The target was the putative restriction endonuclease domain-containing protein from Nocardia cyriacigeorgica.

Target sequence: MELACLLRDALKAAGRSDLRVLPAVAVRINTAFRTGVIPDIVVVDTDINQTSFAPENVVLAVEIWSPGNTREERDTKIAGYASARVPYLWVVEMPTGKPVTFSGYAMGEHGYRQEVRAAAGETVKAPAPVPIVVNTAELR

Starting minibinder sequence: DEAIRYLKSLVDNGDLSNEELTELYKIALELAGKYIKAGDLEKAFKALEIAAKLLAKAFKNSSGFFNWEGWEDYESFSKESQKYLQKIYDKQ

Here is the predicted structure of the unmutated complex.
Amino acid sequence: MELACLLRDALKAAGRSDLRVLPAVAVRINTAFRTGVIPDIVVVDTDINQTSFAPENVVLAVEIWSPGNTREERDTKIAGYASARVPYLWVVEMPTGKPVTFSGYAMGEHGYRQEVRAAAGETVKAPAPVPIVVNTAELR
Amino acid sequence: DEAIRYLKSLVDNGDLSNEELTELYKIALELAGKYIKAGDLEKAFKALEIAAKLLAKAFKNSSGFFNWEGWEDYESFSKESQKYLQKIYDKQ
Repeated sequence: MELACLLRDALKAAGRSDLRVLPAVAVRINTAFRTGVIPDIVVVDTDINQTSFAPENVVLAVEIWSPGNTREERDTKIAGYASARVPYLWVVEMPTGKPVTFSGYAMGEHGYRQEVRAAAGETVKAPAPVPIVVNTAELR
Repeated sequence: DEAIRYLKSLVDNGDLSNEELTELYKIALELAGKYIKAGDLEKAFKALEIAAKLLAKAFKNSSGFFNWEGWEDYESFSKESQKYLQKIYDKQ
């Protein structure tokens, strides 16, 4: 199962044509310092004819982390999304020799709150702007 | 299928020059275009996701943040992936 397709299908099923699923775009988390990130997938609420987006137009960011990503890298990106107050964050971790994990976060008053966590084989309702179910056995 | 798996393996290994990253990015976009034409959106999005990781690797600093010093270069490369995203949504 491909997460971008899952998201696109869920948005379509909910009638949310105002929300679009985009890989390969940047989020400008701090334009004064020319700092941005390229999430694996984003959901945006604005015109998609752009290569980068202001964080206020990003509804959900998805990070799919493989063993090549450092802990510092991960923490820095999460802090960037939190500082920009992106409403939802999904983190998929694929550690060597361990089950794939899914963590779903929603923005609260003091930063992200982990709403759900699932490991290989579990199915959860993910925090998202529409009803969506994630099956960790099918993540890649 | 094999092409996507091969690209993902190369991306995950992480020892690619910027020239190699740029070449693989273009290959990932060609695969995305092929899968869009075939109506296989799952593989098309997977190819675009790989393209996203290649862009991130080409432009990230050591902390994993995107360094905008090459902003014009990023926009040039990213516009190519945007063409495929438009095609996906135009077919809807």

All structures and binding outcomes described here are computed estimates, not measurements, and only experiments could confirm them.

The first design carried E49K + Q82R, and it was a poorer predicted binder than the starting sequence, which stayed the running best. E49 sits in the binder's third helix, where its negative charge lay close to the target's E2, an unfavorable pairing. K49 reversed that into a salt bridge with E2 and also packed against I64. In the fourth helix, Q82 had little contact, whereas R82 hydrogen-bonded to the backbone of target I48 and Q50. The contacts gained by both swaps therefore don't explain the result. One loss was elsewhere: binder Y74 gave up its hydrogen bond to the backbone of target T51.

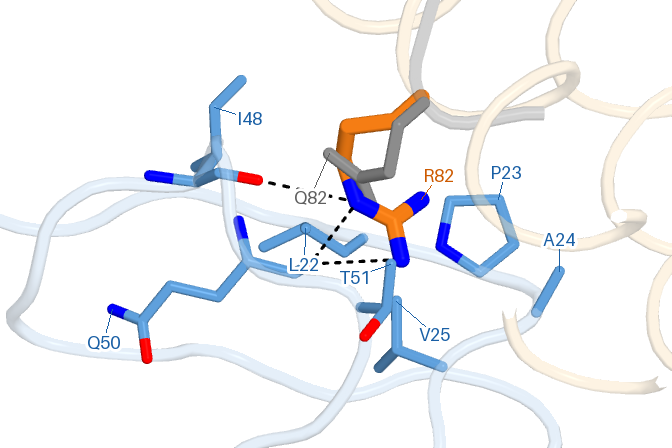
Close-up of Q82R, with the old side chain in gray, the new one in orange and target residues including I48, Q50 and T51 in blue. These views use one predicted model apiece and draw its polar contacts as dashes; the text goes by what most predictions agree on, which may be fewer bonds.

G64I + Q92D made up the next design, which ranked level with the running best in the predictions, so neither swap was kept. G64 lies in the loop between the third and fourth helices and had little contact. I64 packed against target V37, E73, T76 and K77. At the chain's end, Q92 had rested against target R8, and D92 formed salt bridges with R8 and K12. The whole pose shifted, however, and E42 lost its contacts with target E2, which may have offset the gains.

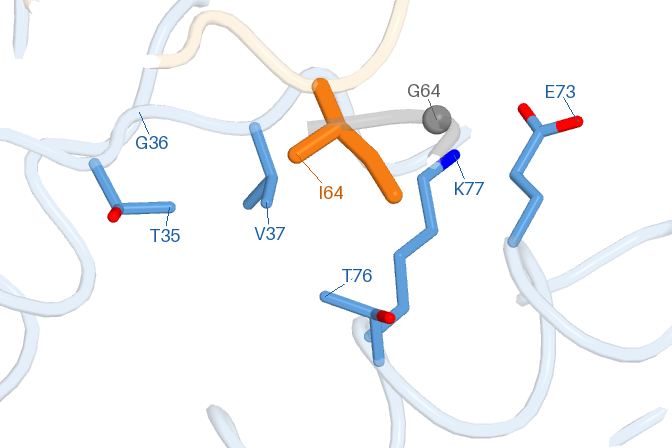
Close-up of G64I, with target residues T35, G36, V37, E73, T76 and K77.

With G64D + Y89W, the design was predicted to destabilize the complex relative to the running best, which was unchanged. D64 made only slight contact with target T35. Y89, near the end of the fourth helix, had packed against target R8, R20 and I48 while hydrogen-bonding to the backbone of V21. W89 kept the packing and added V21 to it, but the hydrogen bond was gone. Tryptophan's larger ring system may not have made up for the lost hydroxyl, though G64D could equally have been responsible.

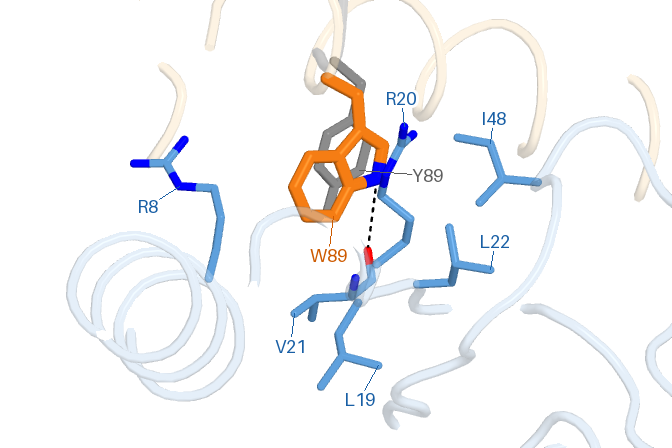
Close-up of Y89W, with target residues R8, L19, R20, V21, L22 and I48.

The design with T22I + F65D was predicted to bind about as well as the running best, and the swaps were set aside. Residue 22, in the second helix, had no steady target contact as either threonine or isoleucine. F65, in the loop, had packed against target I29, T35, V37 and T76, and D65 kept only slight contact there. Losing that much aromatic packing would be expected to cost something, so the contacts don't explain the even result.

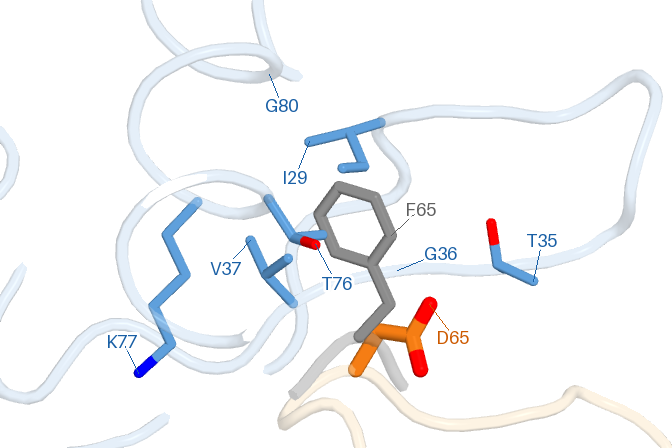
Close-up of F65D, with target residues including I29, T35, G36, V37 and T76.

G64N was tried alone, and the design ranked lower in the predictions than the running best, which still had glycine there. N64 made only slight contact with target G36. Its polar side chain probably gained no partner to repay its added bulk in the loop. Contacts also changed in the third helix, where E42 lost its hold on target E2 and L48 no longer packed against P23.

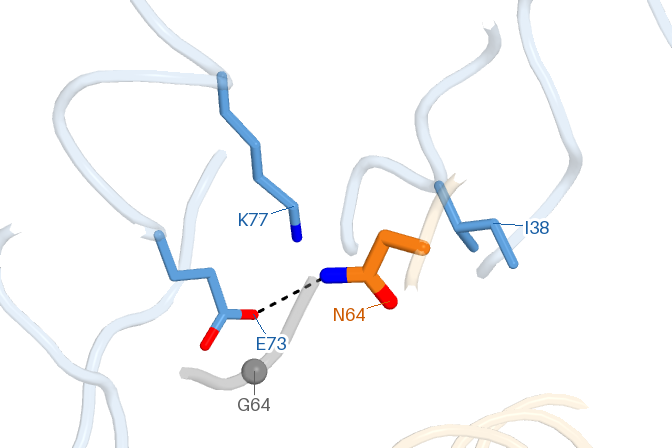
Close-up of G64N, with the old binder laid onto the new pose and target residues I38, E73 and K77.

K46M + F66V gave a design with no predicted advantage or penalty against the running best, and it was not carried forward. In the third helix, K46 had packed against target E2 with its charge near that of R140. M46 kept the E2 packing without the charge. F66, in the loop, had packed against target A26, G36, V37 and I38. V66 kept only I38, as might be expected of a smaller side chain, but its backbone stayed hydrogen-bonded to the backbone of G36.

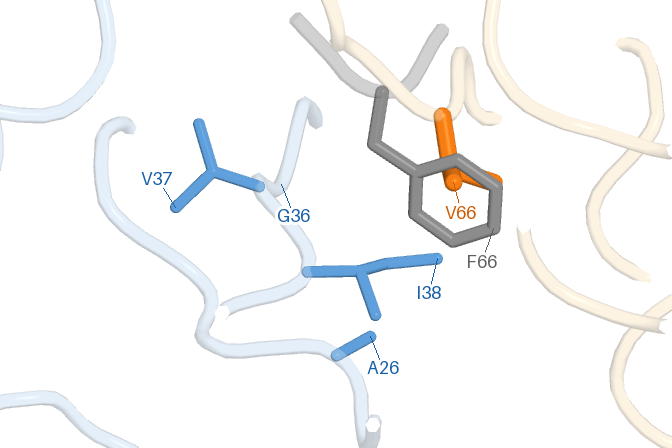
Close-up of F66V, with target residues A26, G36, V37 and I38.

Swapping the same loop residue to leucine, F66L, produced a design that again ranked about even with the running best, so F66 remained. L66 packed only against target G36, but the backbone pairing with G36 survived. Binder W71 meanwhile gained packing against A26 and G36, which may have compensated for the smaller side chain.

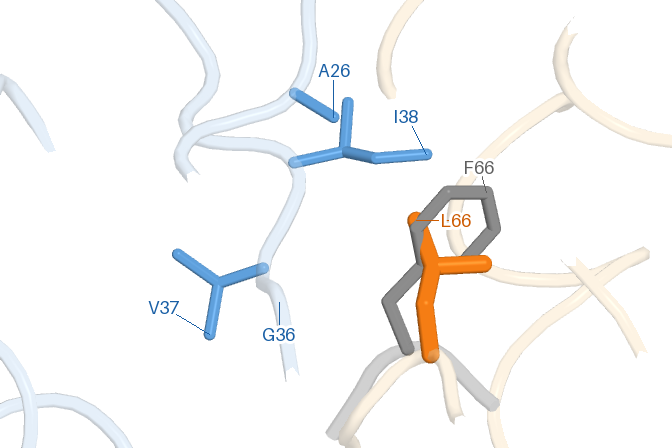
Close-up of F66L, with target residues A26, G36, V37 and I38.

D12Y + G64N yielded a poorer predicted binder, and the running best stood. D12, in the first helix, had made slight contact with target S66, and Y12 packed against it. N64 made only slight contact with target E73. The nearby salt bridge between binder K60 and E73 was lost, a plausible reason for the lower rank, although the two swaps cannot be separated here.

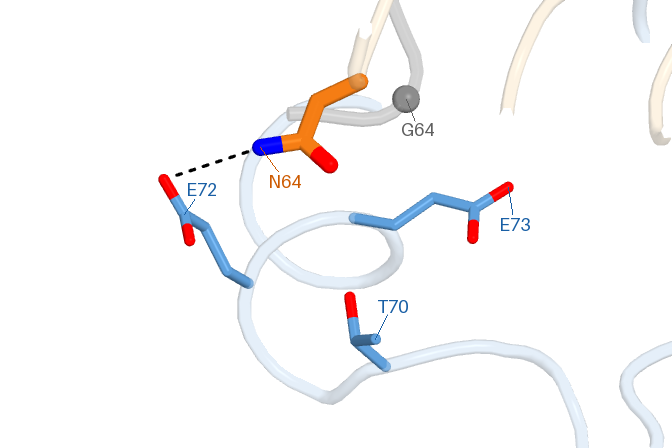
Close-up of G64N, with target residues T70, E72 and E73.

A52Y + W68F left the design level with the running best in predicted binding, and neither swap was retained. In the third helix, A52 had packed against target A24, and the larger Y52 also reached P23 and V25. At the start of the fourth helix, F68 kept all of W68's packing against R28, R34, T35 and G36, as well as the backbone pairing with R34. Phenylalanine is also a flat aromatic, which may be why so little changed.

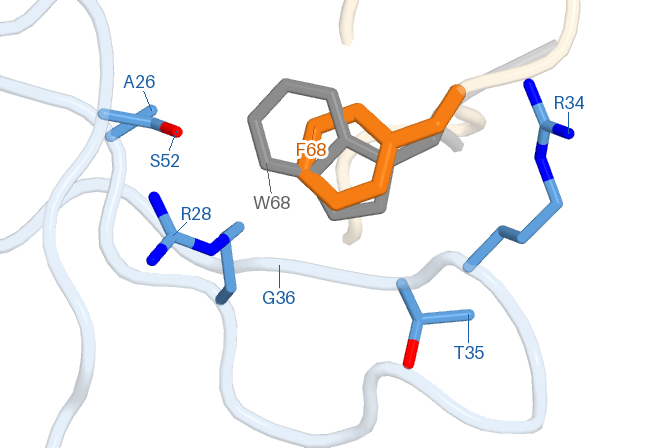
Close-up of W68F, with target residues A26, R28, R34, T35, G36 and S52.

K60E, a single swap in the loop, was predicted to stabilize the complex, and the design became the running best, with E60 carried forward. K60 had formed a salt bridge with target E73. E60 instead formed one with target K77, and its side chain hydrogen-bonded to the backbone of I38. The extra hydrogen bond is a likely contributor, since the swap otherwise exchanged one salt bridge for another.

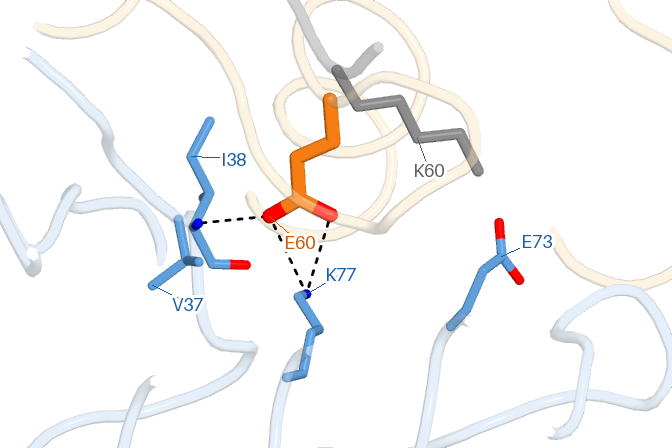
Close-up of K60E, with target residues V37, I38, E73 and K77.

K46M + F66V was then repeated in the presence of E60, and this design was a better predicted binder than the running best; both swaps were carried forward. K46 had by then formed a salt bridge with target E2, and M46 had no steady contact. V66 again kept its backbone pairing with G36 and its packing against I38. The swapped residues themselves gained nothing, so any benefit may have come through the neighboring S63, which now hydrogen-bonded to target E72 with its side chain and to T76 with its backbone. Why the pair had been neutral before E60 is not clear.

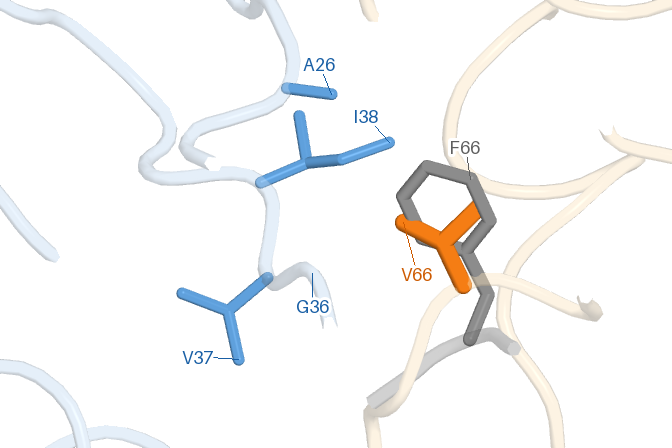
Close-up of F66V, with target residues A26, G36, V37 and I38.

With E60I, the design ranked lower in the predictions, and the running best kept its glutamate. By this stage E60 packed against target I38 and held a salt bridge with K77. I60 preserved the packing but, being uncharged, could not form the salt bridge. That loss probably outweighed a new hydrogen bond between binder Q92 and target R8.

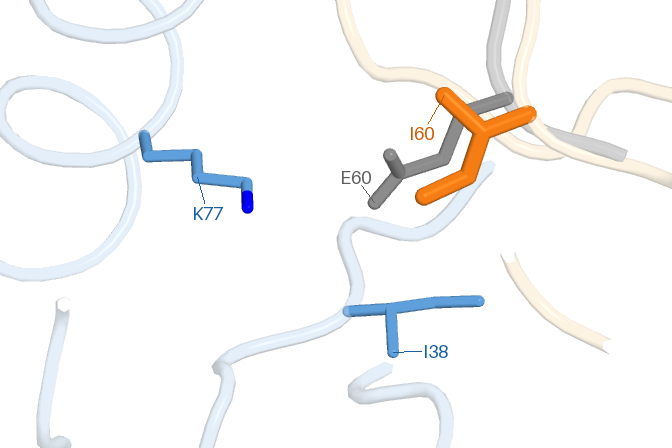
Close-up of E60I, with target residues I38 and K77.

M46Y + S78K gave a design that ranked higher than the running best in the predictions, and both swaps were kept. Residue 46 had no steady target contact before or after. In the fourth helix, S78 had packed against target T51 and hydrogen-bonded to its backbone. K78 kept the packing, added V25, and hydrogen-bonded to the backbone of A24 instead. The longer side chain's reach is a reasonable explanation, though Y46 was not tested separately.

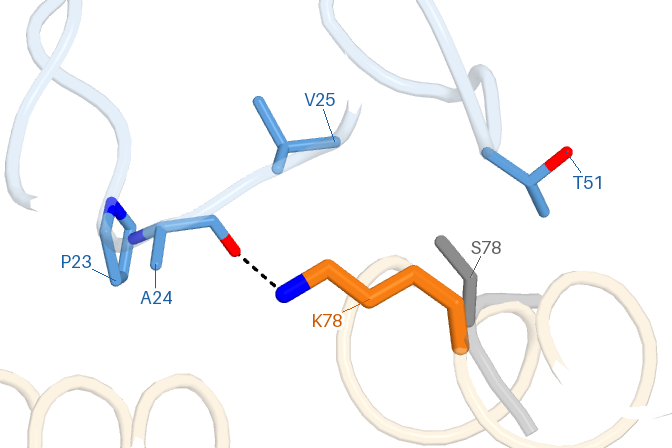
Close-up of S78K, with target residues P23, A24, V25 and T51.

F65L + W71H made for a far poorer predicted binder, and the running best was unchanged. In the fourth helix, W71 had packed against target A26, R28, R34, T35, G36 and S52; H71 had no steady contact with any of them. L65 kept only T76 of the four residues F65 had covered. Losing two large aromatic surfaces at once is the likely reason, with the share of each unresolved.

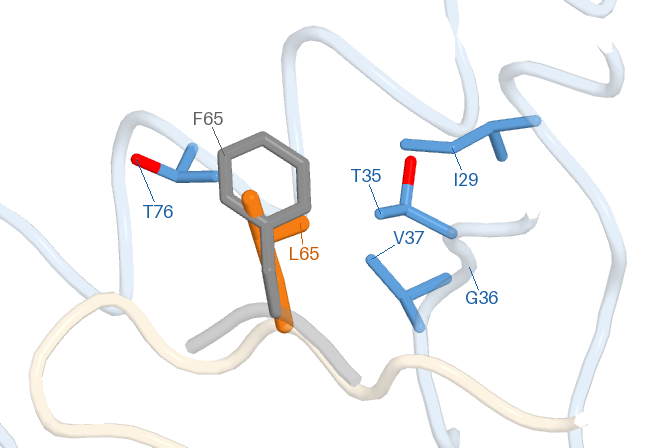
Close-up of F65L, with target residues I29, T35, G36, V37 and T76.

In the design with E42N + W71H, predicted binding was again weaker than in the running best, which kept E42 and W71. N42, in the third helix, packed against target C5 and hydrogen-bonded to R8, where E42 had made little contact. H71 once more had no steady contact. The new polar contact probably did not repay the lost tryptophan packing.

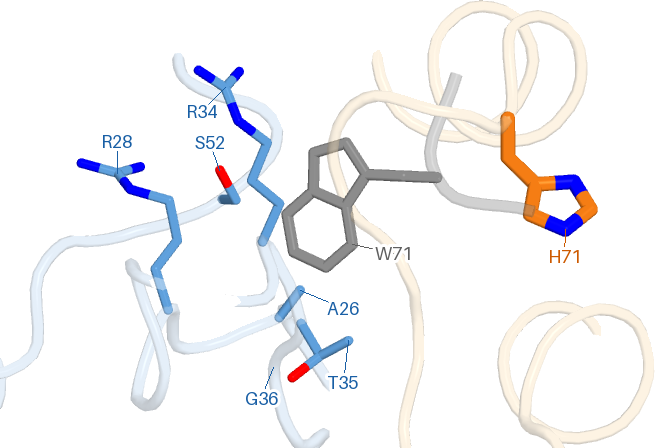
Close-up of W71H, with target residues A26, R28, R34, T35, G36 and S52.

Y46M + W71H was likewise predicted to destabilize the complex, so Y46 and W71 stayed in the running best. M46 packed against target E2, a contact Y46 lacked, while H71 had no steady contact. Binder W68 moved into fuller contact with T35, G36 and S52, but this apparently did not replace what the smaller, more polar histidine had given up.

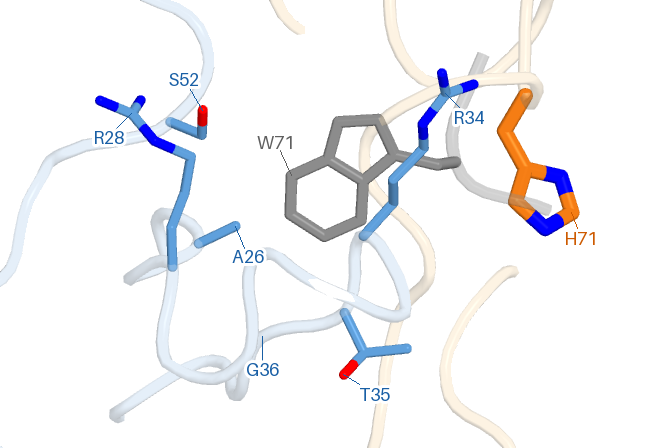
Close-up of W71H, with target residues A26, R28, R34, T35, G36 and S52.

E49R + S63N lowered the predicted ranking by a large margin, and the running best was retained. R49 formed a salt bridge with target E2 and packed against E2, P23 and I41, whereas E49 had packed against P23 alone. In the loop, N63 lost S63's side-chain hydrogen bond to E72 and its backbone hydrogen bond to T76. Those losses may have outweighed the new charge pairing, but the swaps were not tested apart.

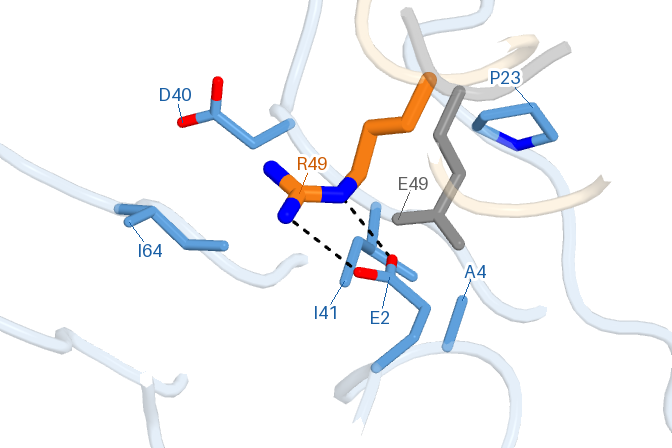
Close-up of E49R, with target residues E2, A4, P23, D40, I41 and I64.

E49D + A52G also gave a far poorer predicted binder, and neither swap was adopted. D49 still packed against target P23. A52 had packed against P23 and A24, and G52 made only slight contact with A24. Glycine has no side chain to fill that space, a probable part of the cost, though S63 also lost its packing against E72 and its backbone hydrogen bond to T76.

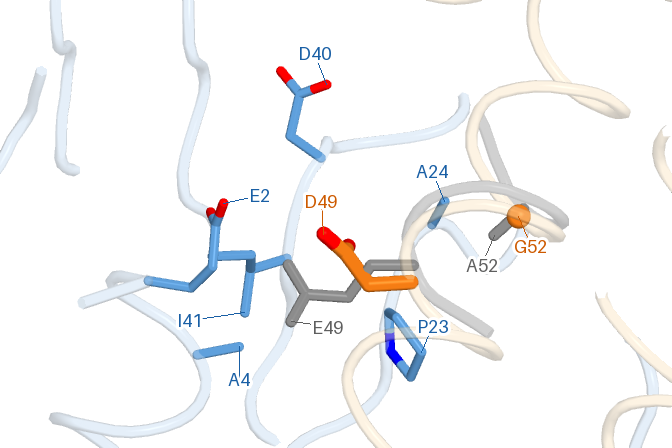
Close-up of E49D + A52G, with target residues E2, A4, P23, A24, D40 and I41.

The overall best was therefore the design carrying K46Y + K60E + F66V + S78K, predicted to bind far better than the starting sequence.

Final sequence: DEAIRYLKSLVDNGDLSNEELTELYKIALELAGKYIKAGDLEKAFYALEIAAKLLAKAFENSSGFVNWEGWEDYESFKKESQKYLQKIYDKQ

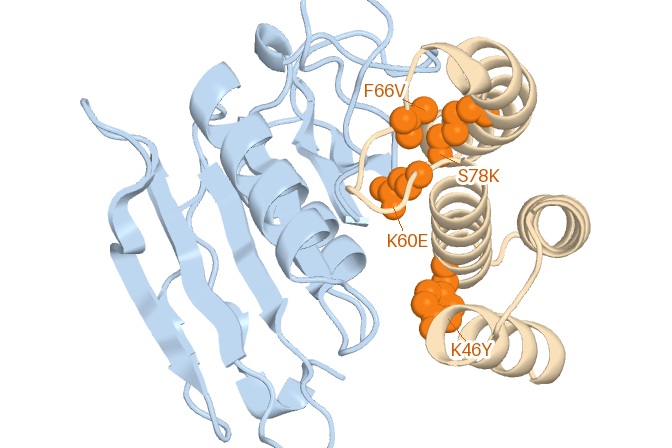
The whole final complex, with the target in pale blue, the binder in pale orange and the side chains that differ from the start shown as orange spheres.

Taken together, the predictions favor a binder that places a broad aromatic at position 71, against target A26, R28, R34 to G36 and S52. Histidine there accompanied a lower rank all three times, always beside another swap. At 68, phenylalanine stood in for tryptophan without apparent loss. Position 60 favored an acid facing target K77: glutamate ranked above both lysine and isoleucine, each comparison being a single swap.

At 66, the backbone pairing with target G36 persisted with phenylalanine, leucine and valine, so a modest hydrophobic side chain appears sufficient. Valine's benefit was seen only alongside K46M and after E60 was in place. A lysine at 78, reaching the A24 backbone and V25, is favored with similar caution, because it arrived with Y46, which itself touched nothing steadily.

Small residues seem to suit two places. Glycine at 64 outranked asparagine when tested alone, and aspartate also fared poorly in company; isoleucine was tolerated. Alanine at 52 fits near P23 and A24, where tyrosine was tolerated but glycine appeared in a much weaker design. Serine at 63 is worth keeping for its hydrogen bonds to E72 and T76, although its replacement was never isolated.

The predictions advise against assuming that a new salt bridge will help. Lysine and arginine at 49 both paired with target E2, yet both designs ranked lower, as did the one with aspartate, each with a second swap present. The value of F65 remains unsettled, since aspartate was neutral there and leucine was tried only with W71H. K53, which forms a salt bridge with target D40, and Y74, which hydrogen-bonds to the backbone of A26, were never varied; their contacts make them sensible to preserve, but their importance is untested.